# Mutating a nanobody against Roseburia YqeC

The target was the selenium-dependent hydroxylase accessory protein YqeC from Roseburia.

Target sequence: MSYIISYVGAGGKTSSIYQDAAAFVNEGKKVMITTTTHMYVPKDRVFIDGREKSCEKLREEVAGILKKNGICVCGTILSDNKKTEIYAVGKCAGNDAVEEQQKMEPEKFKTLSVKQLTAVCKEADVVLIEADGAAHKAAKAPEAWEPAVYAQSNKVVIVMGLHAVGGSVDEVCHRPECVKEALDCDGAHLLTRTDLDVLMAVYEKKIGQQFPGMETERRYFIKSS

Starting nanobody, numbered sequentially along the chain: DVQLVESGGGLVQAGGSLRLSCAASGFTSSGEEMSWGRQAPGKGREWVSGIKLKSGLQAYASSVKGRFTISRDNAKNTLYLQMNNLKPEDTALYYCARHEYEGGKLAEYWGQGTQVTVSS

Here is the predicted structure of the unmutated complex.
């Protein structure tokens, strides 16, 4: 049985996922990373696109990569523009015909189908899921439909970026109207550490109401300089 | 001259209780919030609990929720931390902090701390 962790909140979710993945791989665990929302396709890890694949074919690909590499990222590519030129970004060694670098929009992926996700989760020891959108903001309060926790999760990690402290609600928060309501403040309010813990409590309450008994962990992400 | 002075620390057995106080003086505004932090030997500083001075909204670190209670006495300008069911991992230097708006910026003031040692 796989151990499944959903990551919600804001600043530092993707970084926290990759940090935890590295730790699990170092313990000898097979780790799959995916999303119930959106993530960027990684540059330095194997990505498996589930688009137009049967559950059995996708499961076999995931199993094979996990056996070989111990880690993979899996999801559904969002766009038809597979032709977005990235030759100059990382792997253009020996390709001197590509002299011009383009500014690249990072490629994104979305959730697998429920059937696909269920099938591939079984192949990993640990599954790490980005389960909330943050629009690159450091802190957040959830809308009525948020977070999109994967129901089979064993644990939810709630992430807030510590660098939100000292920033204004309007500047550093996703869902600023939800934040203003939770903190009883306006958009010019400068966040404190206490404010982040109020927002953590909002997430814990929502998760506990939706998934009684769900294990939760607060994570205050510190960006490395 | 602003000052934050903590007191009430000491040596206590696991499962015991302590009440910390932080006397604030010299502040000319009502303030934005006050909080407790702690620093265990060889570890970084950890936020413990905070209270918004206007609204009374309170927050707690997961490690202390249900065991610690933050409160204040505005007449005495004093912040409290009631610590129950203490554990050896609560051993740390405990300090209070206060945030105030000064010229559109959020200024932060710290006390010197009071030592709490929890024996097993």
């Amino acid at each position: 049985m796989s151990y499944i962790i959903s990551y919600v909140g804001a600043g530092g979710k993707t970084s926290s996922i990759y940090q935890d993945a590295a730790a699990f791989v170092n313990e000898g665990k097979k780790v799959m990373i995916t999303t119930t929302t959106h993530m960027y396709v990684p540059k330095d890890r194997v990505f498996i696109d589930g688009r137009e694949k049967s559950c059995e074919k996708l499961r076999e690909e995931v199993a094979g990569i996990l056996k070989k590499n111990g880690i993979c990222v899996c999801g559904t590519i969002l766009s038809d523009n597979k032709k977005t030129e990235i030759y100059a970004v990382g792997k253009c060694a020996g390709n001197d015909a590509v002299e011009e670098q383009q500014k690249m929009e990072p490629e994104k992926f979305k959730t697998l189908s429920v059937k696909q996700l269920t099938a591939v989760c079984k192949e990993a020891d640990v599954v790490l899921i980005e389960a909330d959108g943050a629009a690159h903001k450091a802190a957040k309060a959830p809308e009525a439909w948020e977070p999109a926790v994967y129901a089979q999760s064993n644990k939810v990690v709630i992430v807030m970026g510590l660098h939100a402290v000292g920033g204004s609600v309007d500047e550093v928060c996703h869902r600023p109207e939800c934040v203003k309501e939770a903190l009883d403040c306006d958009g010019a309010h400068l966040l404190t550490r206490t404010d982040l813990d109020v927002l953590m409590a909002v997430y814990e309450k929502k998760i506990g109401q939706q998934f009684p008994g769900m294990e939760t962990e607060r994570r205050y992400f510190i960006k490395s300089s | 001259d602003v000052q934050l002075v903590e007191s009430g620390g000491g040596l206590v057995q696991a499962g015991g209780s302590l009440r910390l106080s932080c006397a604030a003086s010299g502040f000319t505004s009502s303030g934005e919030e006050m909080s407790w932090g702690r620093q265990a030997p060889g570890k970084g500083r950890e936020w413990v609990s905070g209270i918004k001075l206007k609204s009374g909204l309170q927050a707690y670190a997961s490690s202390v929720k249900g065991r610690f209670t933050i409160s204040r006495d505005n007449a005495k300008n004093t912040l409290y931390l009631q610590m129950n069911n203490l554990k050896p991992e609560d051993t740390a230097l405990y300090y209070c902090a206060r945030h105030e708006y000064e010229g559109g910026k959020l200024a932060e003031y710290w006390g010197q701390g009071t030592q709490v040692t929890v024996s097993s």

All structures and binding outcomes here were predicted by computation, and none was measured in an experiment.

1. The first variant combined L57K in the nanobody's CDR2 with L106I in CDR3. In the parent, L57 rested against target L183, and L106 against target L190. Predicted binding was judged far worse, and the starting design was kept. No reliable pose emerged. A charge beside a hydrophobic residue could have been costly, as could the altered branching at 106, but the two effects could not be separated.

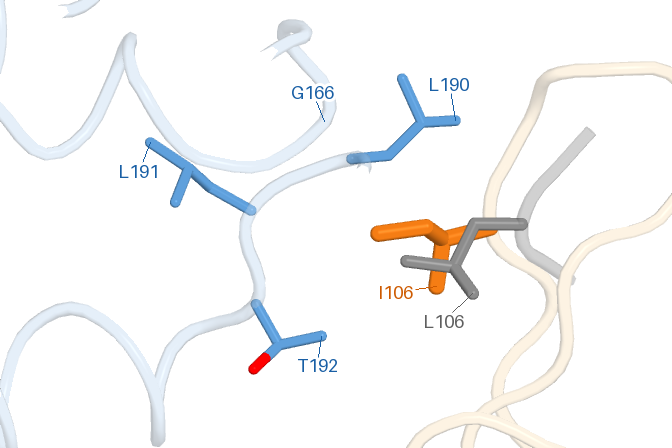
L106I near target G166, L190, L191 and T192, with the old side chain in gray, the new one in orange and target residues in blue. Here and below, any dashes link polar atoms that lie close in one sampled model; only those that persist from model to model count as bonds in the text.

2. K52L replaced the CDR2 lysine that formed a salt bridge with target D195. The mutation left the nanobody far less sticky in the prediction and was dropped. The complex could not be modelled with confidence. Leucine cannot pair with a carboxylate, so loss of the salt bridge was the likely cause.

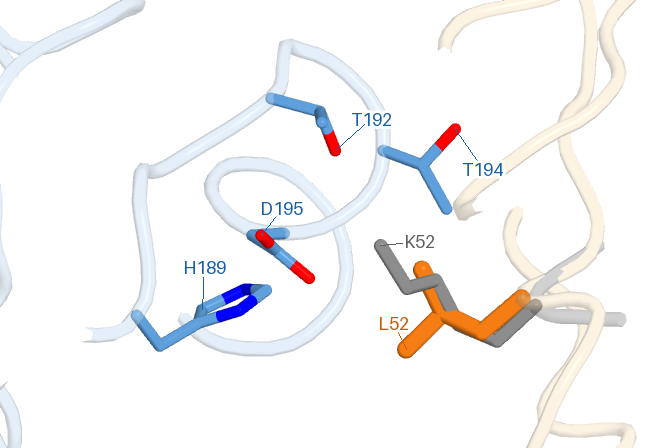
K52L laid onto the parent's pose, with target H189, T192, T194 and D195.

3. H99Q changed a CDR3 histidine that had no consistent contact with the target. The modelling suggested looser binding, so the parent stayed. The variant's placement was uncertain, and the contacts did not explain the loss.

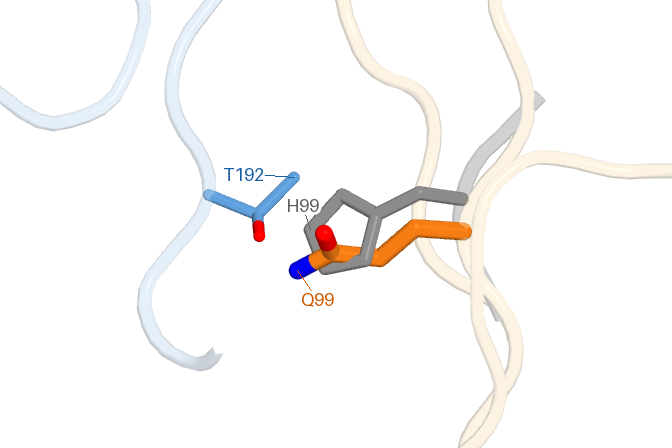
H99Q beside target T192.

4. L57I and Y101K were made together. Binder L57 lay against target L183, while Y101 in CDR3 packed against target L190 and hydrogen-bonded to its backbone and to H189. With both mutations in, the nanobody was predicted to bind more tightly, and this variant became the parent. I57 only grazed target T194 and V198, and K101 kept the L190 packing without the hydrogen bonds. Elsewhere, binder K52 gained a hydrogen bond to target T192 and packing against T194, and binder L106 reached target G166. Binder E33 no longer sat near the like charge of target D195, although binder Y60 lost its backbone hydrogen bond to target R218. The benefit may have come from this broader resettling, and neither mutation could be credited alone.

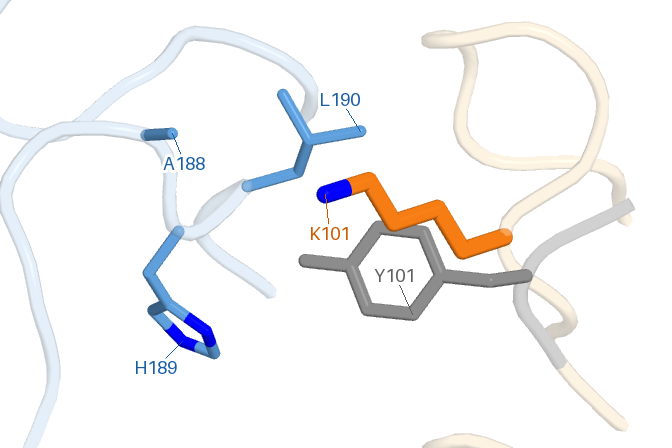
Y101K with target A188, H189 and L190.

5. E33Y altered the CDR1 glutamate that hydrogen-bonded to target T192 and T194 and leaned on T192. Computed binding was far looser than the parent's, and the mutation was discarded. There was no dependable pose to inspect, but the aromatic ring was probably too bulky for the space against these threonines.

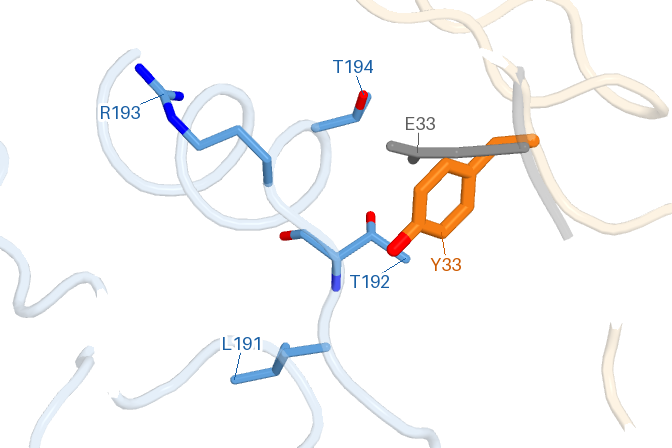
E33Y superposed on the parent's pose, with target L191, T192, R193 and T194.

6. L106H replaced the CDR3 leucine, which now sat against target G166 and T192. Compared with the parent, the variant was predicted to bind far worse and was set aside. H106 lay against target L190 instead, while binder K101 lost its packing there and K52 lost its contacts with target T192 and T194. Binder E33 and W47 gained contacts with target T194, but E33 was again close to the negative charge of D195. The polar ring seemed a poor substitute for leucine, with effects that spread across the interface.

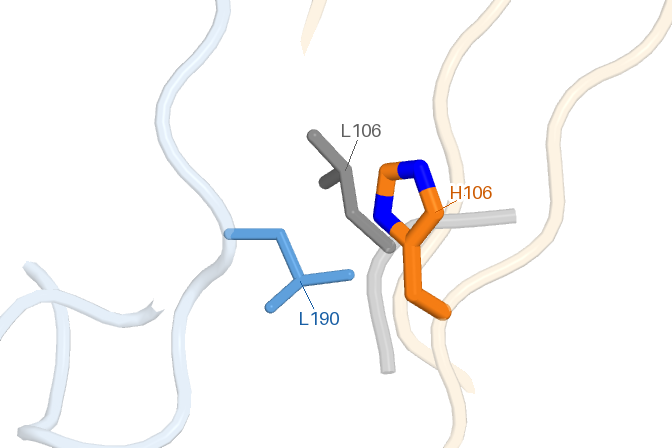
L106H and target L190, with the parent laid onto the variant's pose.

7. G50L added a side chain at a CDR2 glycine that just brushed target T194. This made the modelled nanobody much less sticky, and glycine was retained. No convincing complex was obtained. The target probably approached too closely here to leave room for leucine.

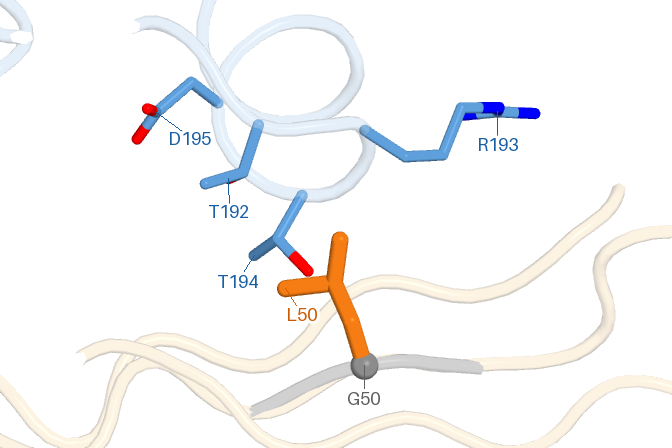
G50L placed on the parent's pose, with target T192, R193, T194 and D195.

8. K52H and I57F both changed CDR2. Binder K52 had made the salt bridge to target D195, hydrogen-bonded to T192 and packed against T194, whereas I57 lightly touched target T194 and V198. The calculation pointed to much looser binding, and neither mutation was kept. The pose was unreliable. Histidine, shorter and mostly neutral, would be unlikely to sustain the salt bridge, though the bulk of phenylalanine may also have contributed.

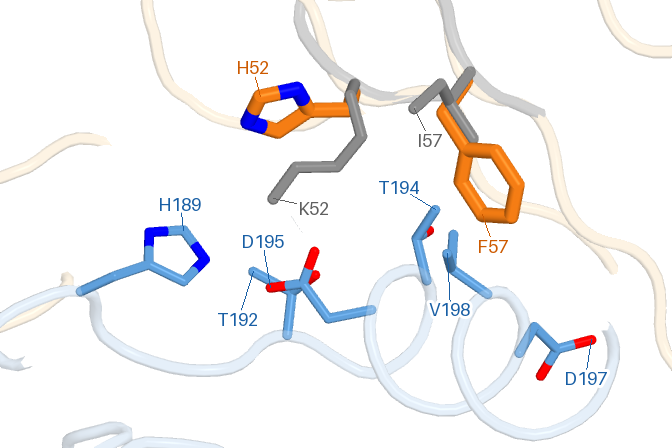
K52H and I57F laid onto the parent's pose, with target H189, T192, T194, D195, D197 and V198.

9. K101S shortened the CDR3 lysine that lay along target L190. With serine in place, predicted binding was about the same, and the parent stood. S101 scarcely reached L190, and binder Y60 regained its backbone hydrogen bond to target R218. Either the lysine's packing was worth little or the recovered bond offset its loss.

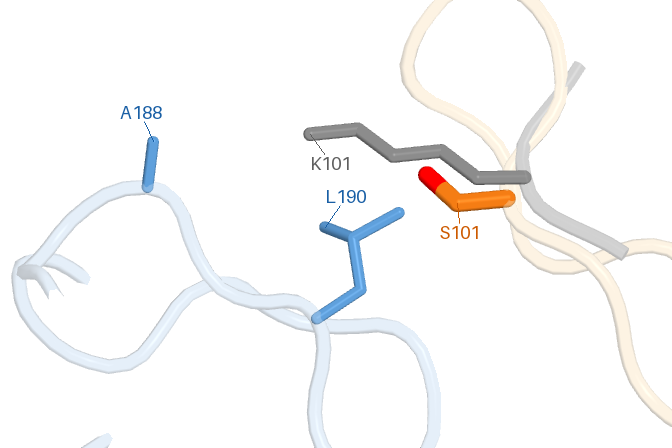
K101S with target A188 and L190.

10. E33T put a small, neutral residue in place of the CDR1 glutamate that hydrogen-bonded to target T192 and T194. This variant was computed to bind more tightly and became the parent. T33 gave up the hydrogen bonds but still packed against T192. Binder K52 traded its contacts with target T192 and T194 for packing against L183, and binder I57 and A59 settled onto target V198. A compact side chain probably let the surfaces fit better, and removing an acid from the neighbourhood of target D195 may have helped.

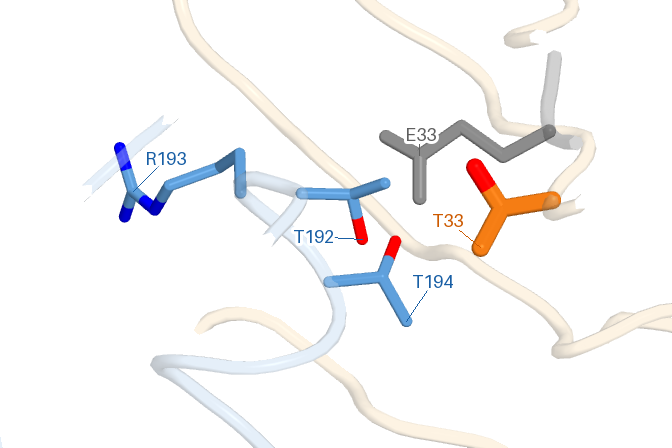
E33T with target T192, R193 and T194.

11. I57V trimmed a carbon from the CDR2 isoleucine, by now in contact with target L183 and V198. Its predicted binding was judged far worse, so isoleucine stayed. V57 still met V198 but no longer reached L183. Binder K52 also lost its packing against target L183, and binder A59 against target V198. Valine was apparently too short to span this hydrophobic patch.

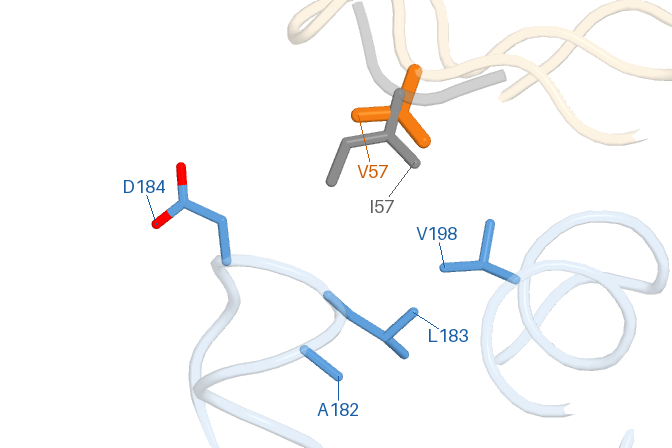
I57V with target A182, L183, D184 and V198.

12. I57H placed an imidazole where the same isoleucine bridged target L183 and V198. The mutation rendered the nanobody far less sticky in the model and was not carried forward. The variant had no well-defined pose. A flat, polar ring presumably matched these aliphatic side chains poorly.

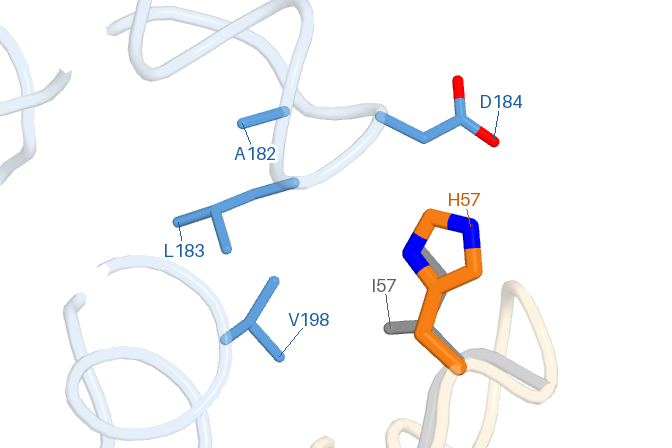
I57H with target A182, L183, D184 and V198.

13. A59S added a hydroxyl to the CDR2 alanine tucked against target D197 and V198. The prediction indicated greatly loosened binding, and alanine was kept. The nanobody could not be placed reliably. Burying a hydroxyl without a well-positioned partner is expensive, which may explain so large an effect from so small a change.

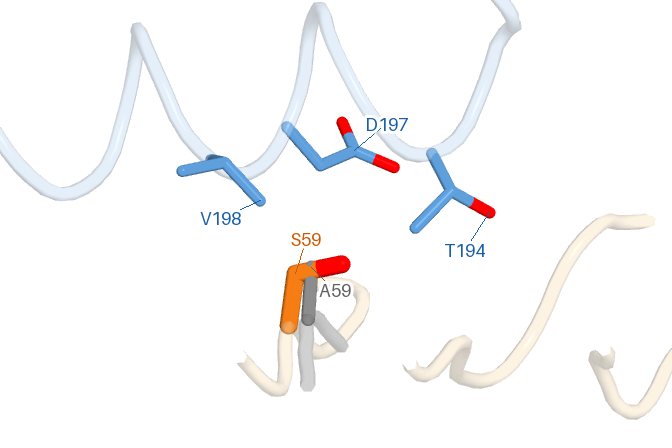
A59S with target T194, D197 and V198.

14. G50T returned to the CDR2 glycine that skimmed target T194. Once threonine was introduced, the nanobody became a far weaker predicted binder, leaving the parent unchanged. As with leucine, no trustworthy pose resulted. The position seemed to need either the small size of glycine or its backbone freedom.

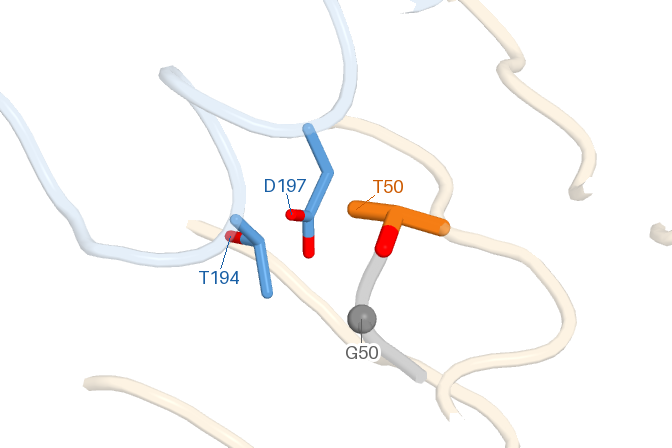
G50T with target T194 and D197.

15. K101R exchanged the CDR3 lysine on target L190 for another long, basic residue. The variant was expected to bind much like the parent, and lysine was retained. R101 preserved the packing and added a hydrogen bond to the backbone of target A188, with no evident benefit. Together with the serine result, this suggested a tolerant position.

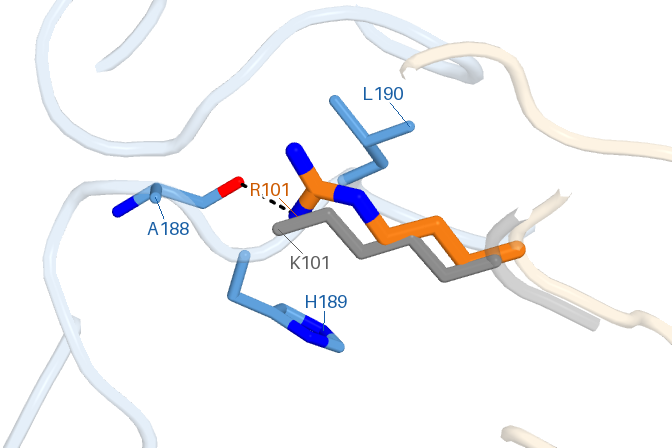
K101R with target A188, H189 and L190.

16. E32L replaced a CDR1 glutamate that made only glancing contact with target H189. Predicted binding was judged better, and the variant became the parent. L32 packed against target T192, and binder S55 came to rest against target D184. The gain plausibly came from exchanging a little-used charge for a nonpolar side chain that could cover the threonine.

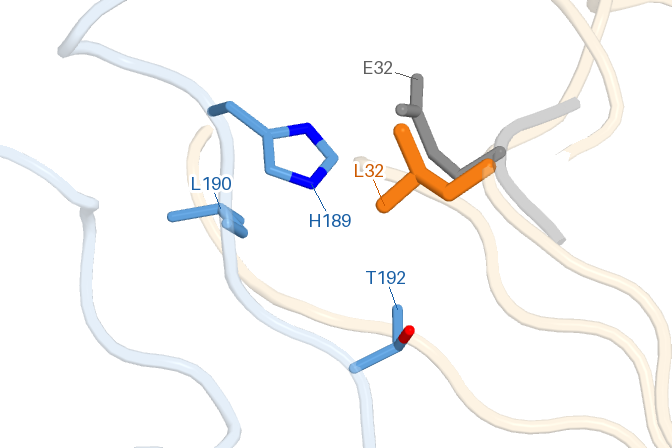
E32L with target H189, L190 and T192.

17. S55H enlarged the CDR2 serine that rested on target D184. The mutation made the modelled nanobody less sticky, and serine stayed. H55 kept the packing and hydrogen-bonded to both the side chain and the backbone of D184, so the contacts did not account for the loss. The cost of desolvating or positioning the ring may have outweighed those bonds.

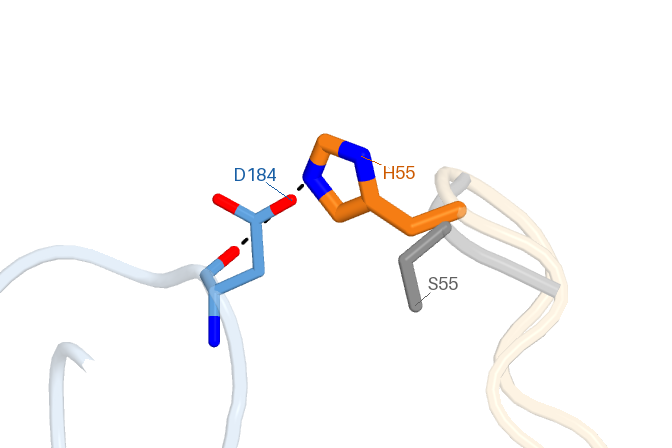
S55H beside target D184.

The best design overall was variant 16, which carried E32L, E33T, L57I and Y101K. It was predicted to bind far better than the starting nanobody, and its interface was modelled with confidence.

Final sequence: DVQLVESGGGLVQAGGSLRLSCAASGFTSSGLTMSWGRQAPGKGREWVSGIKLKSGIQAYASSVKGRFTISRDNAKNTLYLQMNNLKPEDTALYYCARHEKEGGKLAEYWGQGTQVTVSS

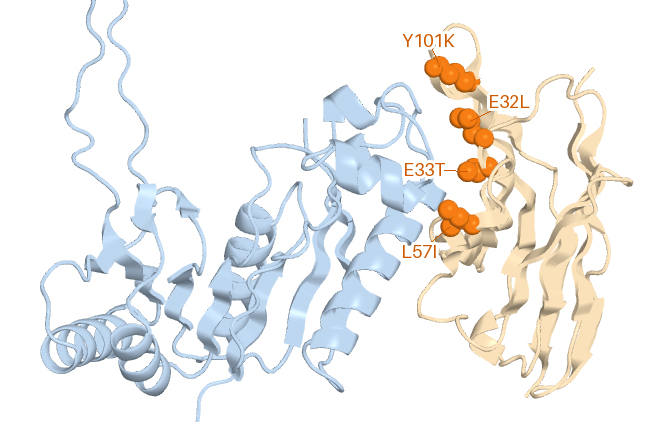
The final complex, with the target in pale blue, the nanobody in pale orange and the side chains changed by E32L, E33T, L57I and Y101K as orange spheres.

The predictions favored a close, largely nonpolar fit around target T192 and T194. Binder L32, T33 and H99 gathered on T192, while framework W47 lay across target R193, T194 and D197 and hydrogen-bonded to T194. Leucine at 32 and a compact threonine at 33 were each preferred to glutamate, and histidine at 99 to glutamine. Tyrosine at 33 and both replacements of G50 were strongly disfavored, probably for lack of room.

In CDR2, the predictions favored lysine at 52 to pair with target D195, isoleucine at 57 to span target L183 and V198, and alanine at 59 against target D197 and V198. In CDR3, leucine at 106 suited target G166 and L190, whereas position 101 accepted lysine, arginine or serine about equally. Framework Y60 and K65 also contacted target R218 and E204, respectively, but were never varied.

The changes to avoid were removing the charge at 52, shortening 57, adding bulk at 50 or 55, and putting polar groups at 57, 59 or 106. Extra hydrogen bonds were a poor guide to predicted binding, which appeared to depend more on well-fitted packing around the salt bridge to target D195.